Shaping a minibinder for a bacterial cyclic nucleotide-binding domain

A tryptophan sits in a loop at the edge of this site, beside a helical surface of leucines, alanines, tyrosines and arginines. The target is a bacterial cyclic nucleotide-binding domain-containing protein, possibly just one domain of it, and the binder is a 79-residue miniprotein. Every structure and binding effect described here is computed, and none is measured.

Target sequence: MDIQRSELLRGVSSDFVKQIRAITVKESYDTGDILFRKGDPAEYLYVLLMGRIKLSLGERKQVVHIVSRSREAFGWSSLVGRKSYAGWAECETPATLQKIDSHKLLKILEKDPVSASAFYRQLAAMLGSRLLQSYSRYEKVFTGKTLI

Starting binder: MSRRRGGRESAAAEAEAEARGLASFVDIMERVLAVAQRKLDPEVERIARQIADVLFNSPDMTNAEKLREMRRLLRRLER

Computed backbone of the complex, before any changes:
Amino acid sequence: MDIQRSELLRGVSSDFVKQIRAITVKESYDTGDILFRKGDPAEYLYVLLMGRIKLSLGERKQVVHIVSRSREAFGWSSLVGRKSYAGWAECETPATLQKIDSHKLLKILEKDPVSASAFYRQLAAMLGSRLLQSYSRYEKVFTGKTLI
Amino acid sequence: MSRRRGGRESAAAEAEAEARGLASFVDIMERVLAVAQRKLDPEVERIARQIADVLFNSPDMTNAEKLREMRRLLRRLER
């Protein structure tokens, strides 16, 4: 999973890092806490520090990913121009997260397009890695199950 | 306005366009992931791999060309 080993801030300026850290808040949550629901206003990007977060999609609320790696990001909808989250995020365990205000983050990205390009490139790489992980899970499920 | 005359506005516009293009890649990949994770279908896998190939393995394509091809493939995936 070499792509996910890259932090979102790889390749950005040191000033960009300082601005992101200045708008990042650390919060703790309990098992069962809902971080967001499909349709909720997409106000935050989240980064996992500790714990496990279930991500679910679709009308059946199918669990599609467990966020369990330190510094793994989720909740990107606002960064790509969407006004609402596309799915659900729920704490499977007690969790500690970094929350980054999407509107403030977008302003920082607008002021430094070179760093913004690096940032979005790392996000695309992370999503690509998550896609490849889905195929690994798909292969395992396929050997013992049919379509979901 | 001219890119060749060293205008700062032209260089800044190019950086902004690149960032917007990369943000569009993230949106497309998120949508691909949503379909791929819900459908256990070899055709979905094939198309999703083609989209990833365009993004990561097509050094001769510009970002604009990549976006057009990825969107074309995404429409097939979301049918």

The binder lays its first helix along the target from Pro113 to Ser134, while its second helix meets the target's Gly128 and Tyr135. Each round makes one or two swaps in the current lead, which at first is the starting binder.

What does E30F do in the first helix? Predicted binding is about the same, so the lead stands. The binder's Glu30 only grazes the target's Ser77, Val80, Arg82 and Leu127, whereas phenylalanine rests against Trp76, Arg82 and Ala86. Elsewhere, the binder's Phe56 leaves the target's Gly128, which may offset whatever the ring adds.

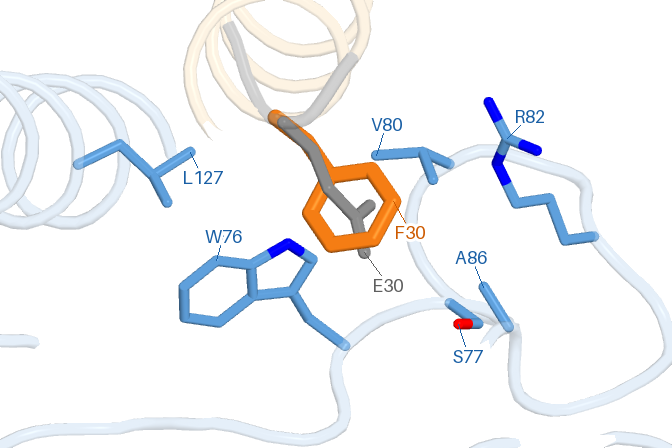
E30F near the target's Trp76, Val80, Arg82 and Leu127, with the old side chain gray, the new one orange and target residues blue. Dashes in these pictures mark polar contacts in a single prediction; a bond that most other predictions lack is treated as absent in the text.

How does E18Q fare, earlier in that helix? The variant is expected to be a weaker binder and is set aside. The binder's Glu18 lies against the target's Ser117 and forms a salt bridge with Arg121. With glutamine, no reliable bound arrangement emerges. An amide keeps the shape of glutamate but lacks its charge, so the lost salt bridge is a likely cause.

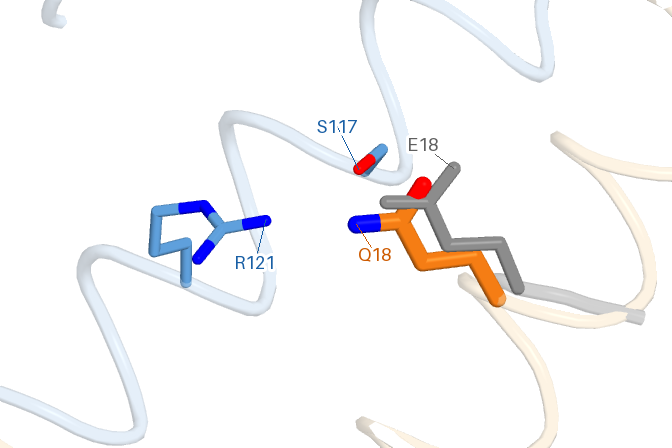
E18Q beside the target's Ser117 and Arg121.

What happens when L22Q and A36V are made together? The modelled interface improves greatly, and this design becomes the current lead. The binder's Leu22 touches the target's Ser117, Tyr120 and Arg121, and glutamine keeps Ser117 and Arg121, polar neighbors that may suit an amide. Farther along the helix, Ala36 hardly reaches the target's Leu131 and Tyr135, while the larger valine settles against both, plausibly filling a hydrophobic gap. Contacts also shift around the target's Pro113, Ser117 and Leu127. Neither swap is tested alone, so the credit belongs to the pair.

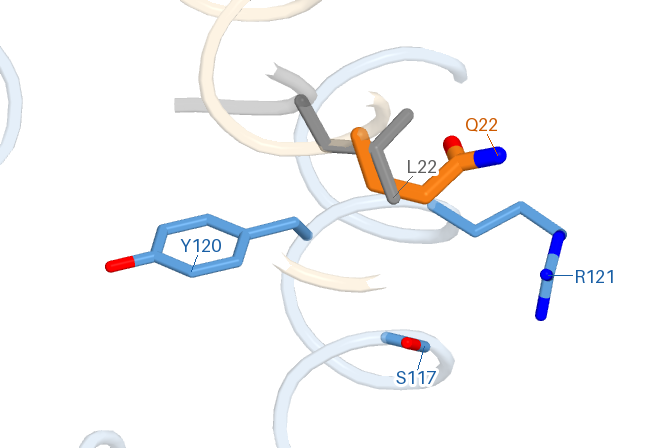
L22Q among the target's Ser117, Tyr120 and Arg121.

What follows from shortening an acid with E30D? Predicted binding is stronger, and the swap is carried forward. In the current lead, the binder's Glu30 leans on the target's Trp76. Aspartate makes a hydrogen bond to Trp76, touches Val80 and forms a salt bridge with Arg82. The shorter chain seems to place its carboxylate where both polar partners can use it, something the earlier phenylalanine could not offer.

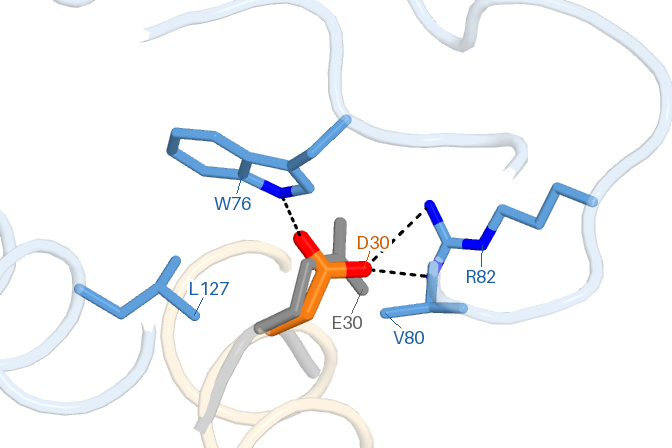
E30D with the target's Trp76, Val80, Arg82 and Leu127.

What does L33I bring to the middle of the interface? The design is predicted to bind far more weakly, and leucine stays. The binder's Leu33 nestles against the target's Arg130 and Leu131. Isoleucine keeps Leu131 but trades Arg130 for Leu127. It branches closer to the backbone, so shape probably matters here beyond simple hydrophobicity.

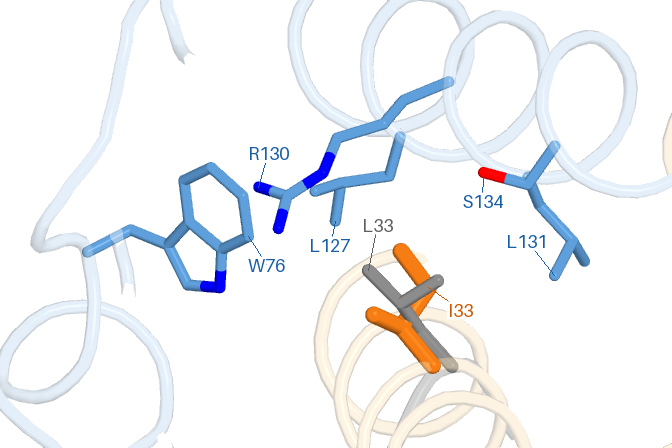
L33I near the target's Leu127, Arg130 and Leu131.

And L33M, at the same position? The modelled interface deteriorates sharply, so this swap is dropped too. Methionine meets the same target residues as leucine, Arg130 and Leu131, and the contacts leave the loss unexplained. A flexible, unbranched chain may fill the space less snugly.

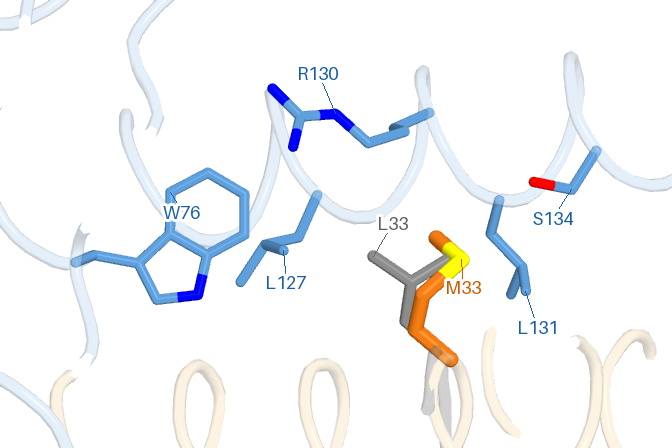
L33M near the target's Arg130 and Leu131.

How about a ring there, with L33F? It is far inferior by the score and is not kept. Phenylalanine retains the target's Arg130 and Leu131 and also reaches Val64. However, the binder's Glu18 loses its salt bridge to Arg121, and its Asp41 loses a backbone hydrogen bond with the target's Tyr138. The bulk may nudge the binder out of place. Taken together, these replacements suggest a space closely fitted to leucine.

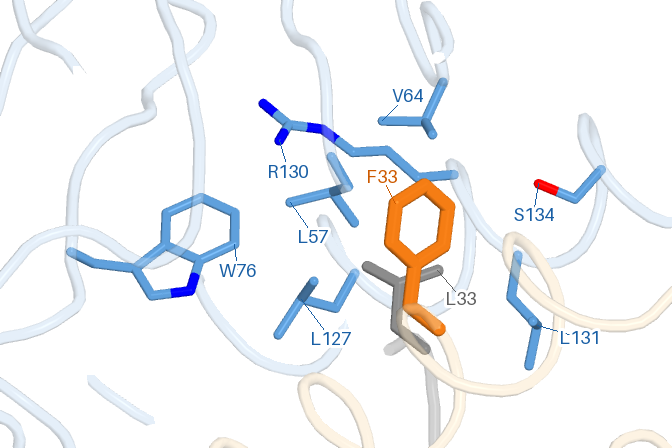
L33F among the target's Val64, Arg130 and Leu131.

What is the effect of E18D? Predicted binding hardly changes, and the lead keeps Glu18. Aspartate preserves the salt bridge to the target's Arg121 and adds a hydrogen bond to Ser117, though the binder's Asp41 again lets go of Tyr138. Set beside the glutamine result, this suggests that charge matters more than length at this position.

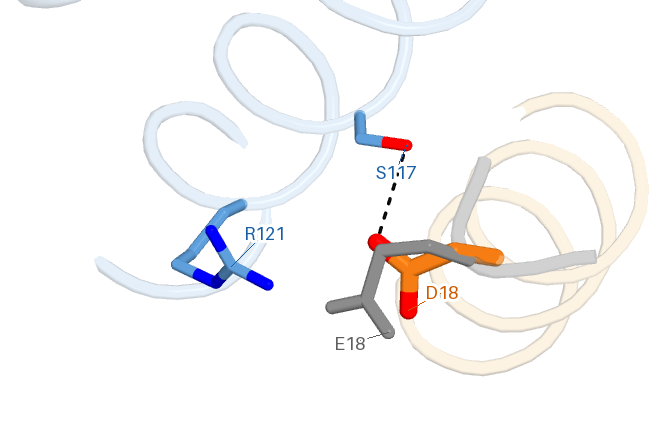
E18D beside the target's Ser117 and Arg121.

What does A48S do in the second helix? This variant is predicted to bind more tightly and becomes the current lead. The binder's Ala48 touches the target's Leu131. Serine holds that contact and adds a hydrogen bond to Tyr135, probably because a hydroxyl supplies a polar partner with little extra bulk. The binder's Gln37 also gains the target's Leu57, while its Asp41 and Glu45 lose Tyr138, so those last contacts appear dispensable.

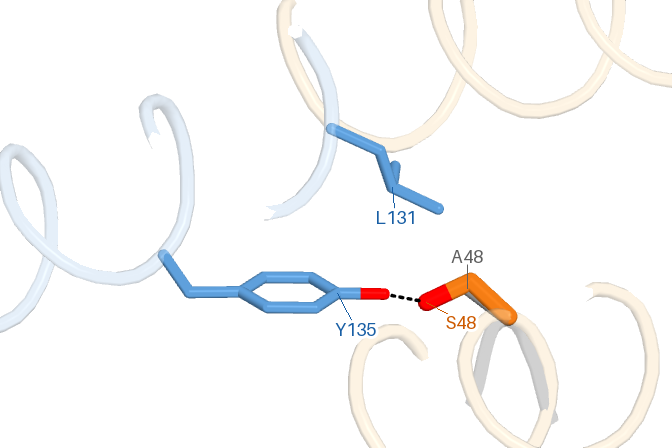
A48S with the target's Leu131 and Tyr135.

How does L40P play out in the loop between the helices? Predicted binding is weaker, and the lead is unchanged. The binder's Leu40 lies against the target's Tyr138, but proline finds no lasting partner. The distant salt bridge between the binder's Glu18 and the target's Arg121 also disappears, although Gln22 picks up Tyr120. Losing leucine's reach and restricting the loop's backbone could both contribute.

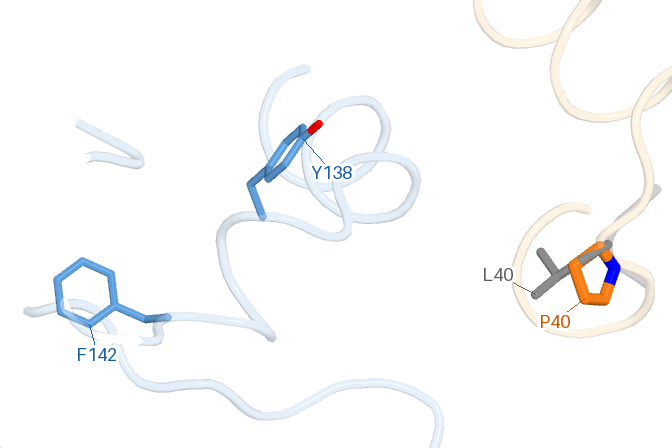
L40P near the target's Tyr138 and Phe142.

What comes of D27I, which replaces an acid with a hydrocarbon? The design is about level by the score, and the swap is not adopted. By now the binder's Asp27 only brushes the target's Val80 and Arg82. Isoleucine makes fuller contact with Val80, but this seems to be a peripheral spot where neither chemistry contributes much.

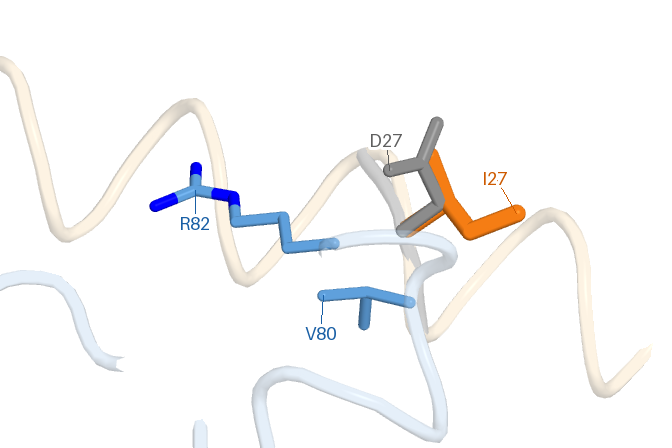
D27I beside the target's Val80 and Arg82.

What about A15I, near the start of the binding helix? The modelled interface is about as good as before, so alanine remains. The binder's Ala15 touches the target's Pro113, and isoleucine extends to Val114 as well. Extra hydrophobic contact at this rim apparently counts for little.

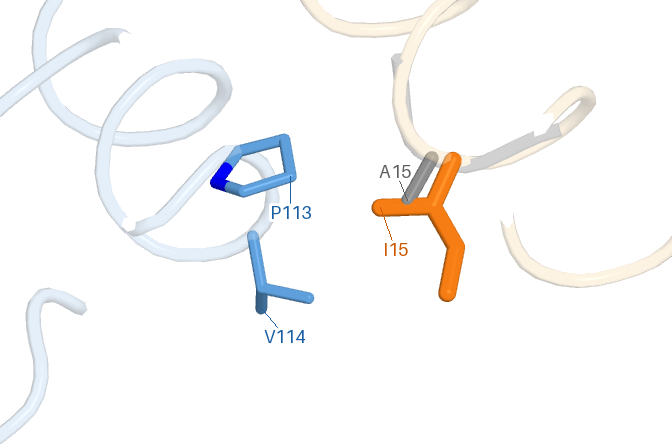
A15I with the target's Pro113 and Val114.

How do E16A and V36P fare as a pair? The result is expected to be a much weaker binder and is discarded. In the lead, the binder's Glu16 meets the target's Pro113, and Val36 meets Leu131 and Tyr135. The variant has no dependable docked position from which to read new contacts. Proline lacks the backbone hydrogen a helix needs, making it the natural suspect, but the two swaps are not separated.

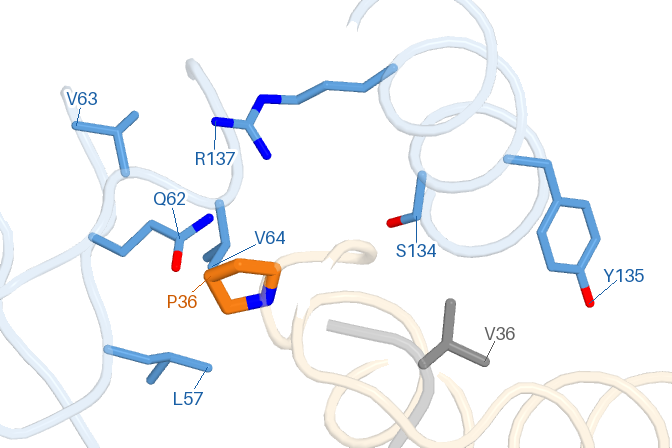
V36P laid onto the earlier design's pose, near the target's Val64, Ser134 and Tyr135.

What do R31K and P42L do together? Predicted binding is far weaker, and neither is kept. The binder's Arg31 scarcely touches the target's Arg82, and Pro42, in the second helix, has no consistent target partner. The variant's placement is too uncertain to interpret, and the old contacts do not explain the drop. The pair may disturb the binder's own shape.

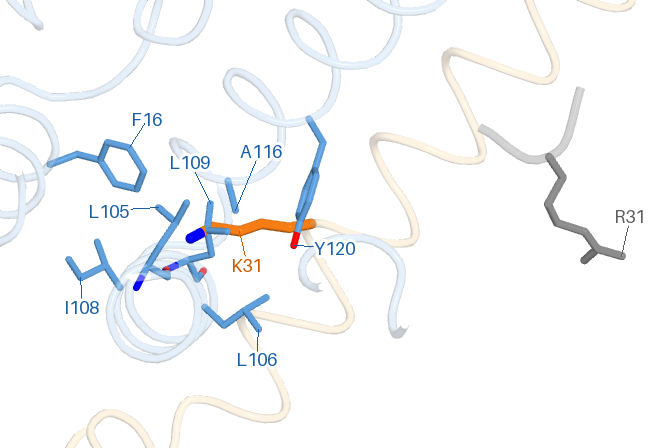
R31K laid onto the earlier design's pose, with target residues including Leu109, Ala116 and Tyr120.

What happens with Q37L, late in the first helix? The modelled interface deteriorates severely, so glutamine stays. The binder's Gln37 rests on the target's strand residues Leu57 and Val64, yet leucine yields no trustworthy complex. In the starting design, Gln37 also hydrogen bonds to the target's Ser134 and the backbone of Val64. The spot may therefore need a slender, polar-tipped chain despite its hydrophobic neighbors.

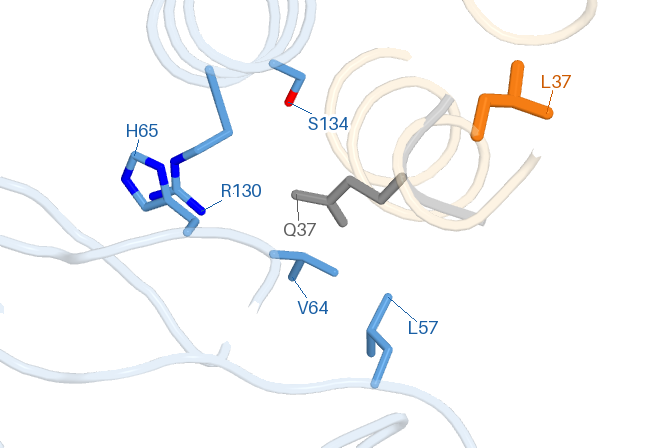
Q37L laid onto the earlier design's pose, near the target's Leu57, Val64 and Ser134.

What is the outcome of A23L with E45Y? Predicted binding is essentially unchanged, and the lead stands. Leucine meets the target's Tyr120 as the binder's Ala23 does, and tyrosine meets Tyr135 as Glu45 does. Meanwhile, the binder's Asp30 loses the target's Val80, and Ser48 loses Leu131. The larger side chains reach no new partners, which may explain the lack of gain.

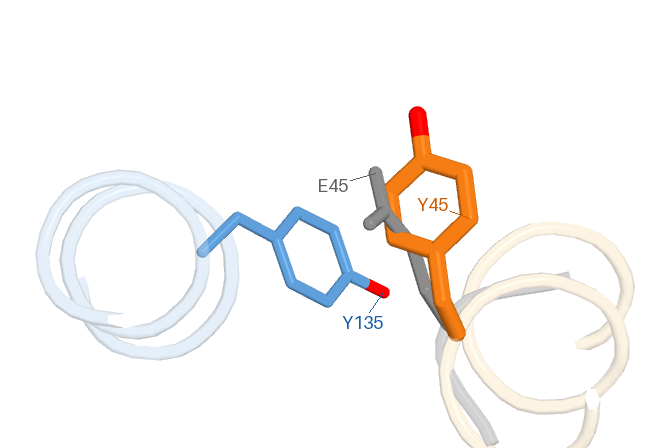
E45Y beside the target's Tyr135.

The best design overall carries L22Q, A36V, E30D and A48S. It is predicted to bind far more tightly than the start, and its interface is modelled with confidence.

Final binder: MSRRRGGRESAAAEAEAEARGQASFVDIMDRVLAVVQRKLDPEVERISRQIADVLFNSPDMTNAEKLREMRRLLRRLER

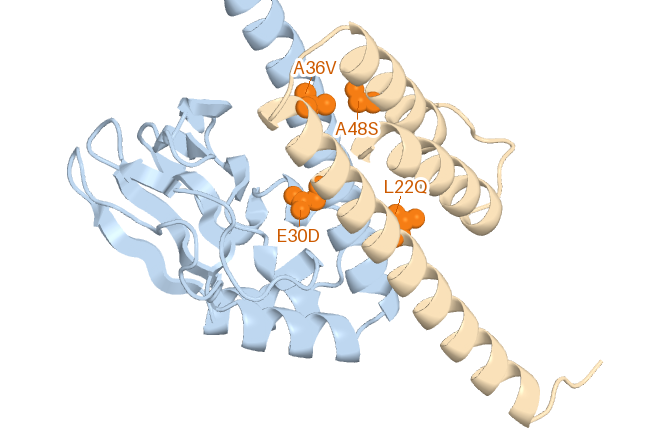
The whole final complex, with the target pale blue, the binder pale orange and side chains that differ from the start as orange spheres.

For this target, the predictions favor a hydrophobic center flanked by well-placed polar groups. The center is the binder's Leu33, against the target's Arg130 and Leu131, supported by Val26, Met29, Val32 and Phe56. Around it, they favor an acid at binder position 18 for Arg121, aspartate at 30 for Trp76 and Arg82, glutamine at 37 by the target's strands, leucine at 40 for Tyr138, and serine at 48 for Tyr135. Glutamine at 22 and valine at 36 are favored as a pair.

The predictions argue against neutralizing position 18, reshaping Leu33, or putting leucine at 37 or proline at 40. They also disfavor E16A with V36P, and R31K with P42L. Larger side chains at 15, at 27, or at 23 and 45 together bring no expected gain.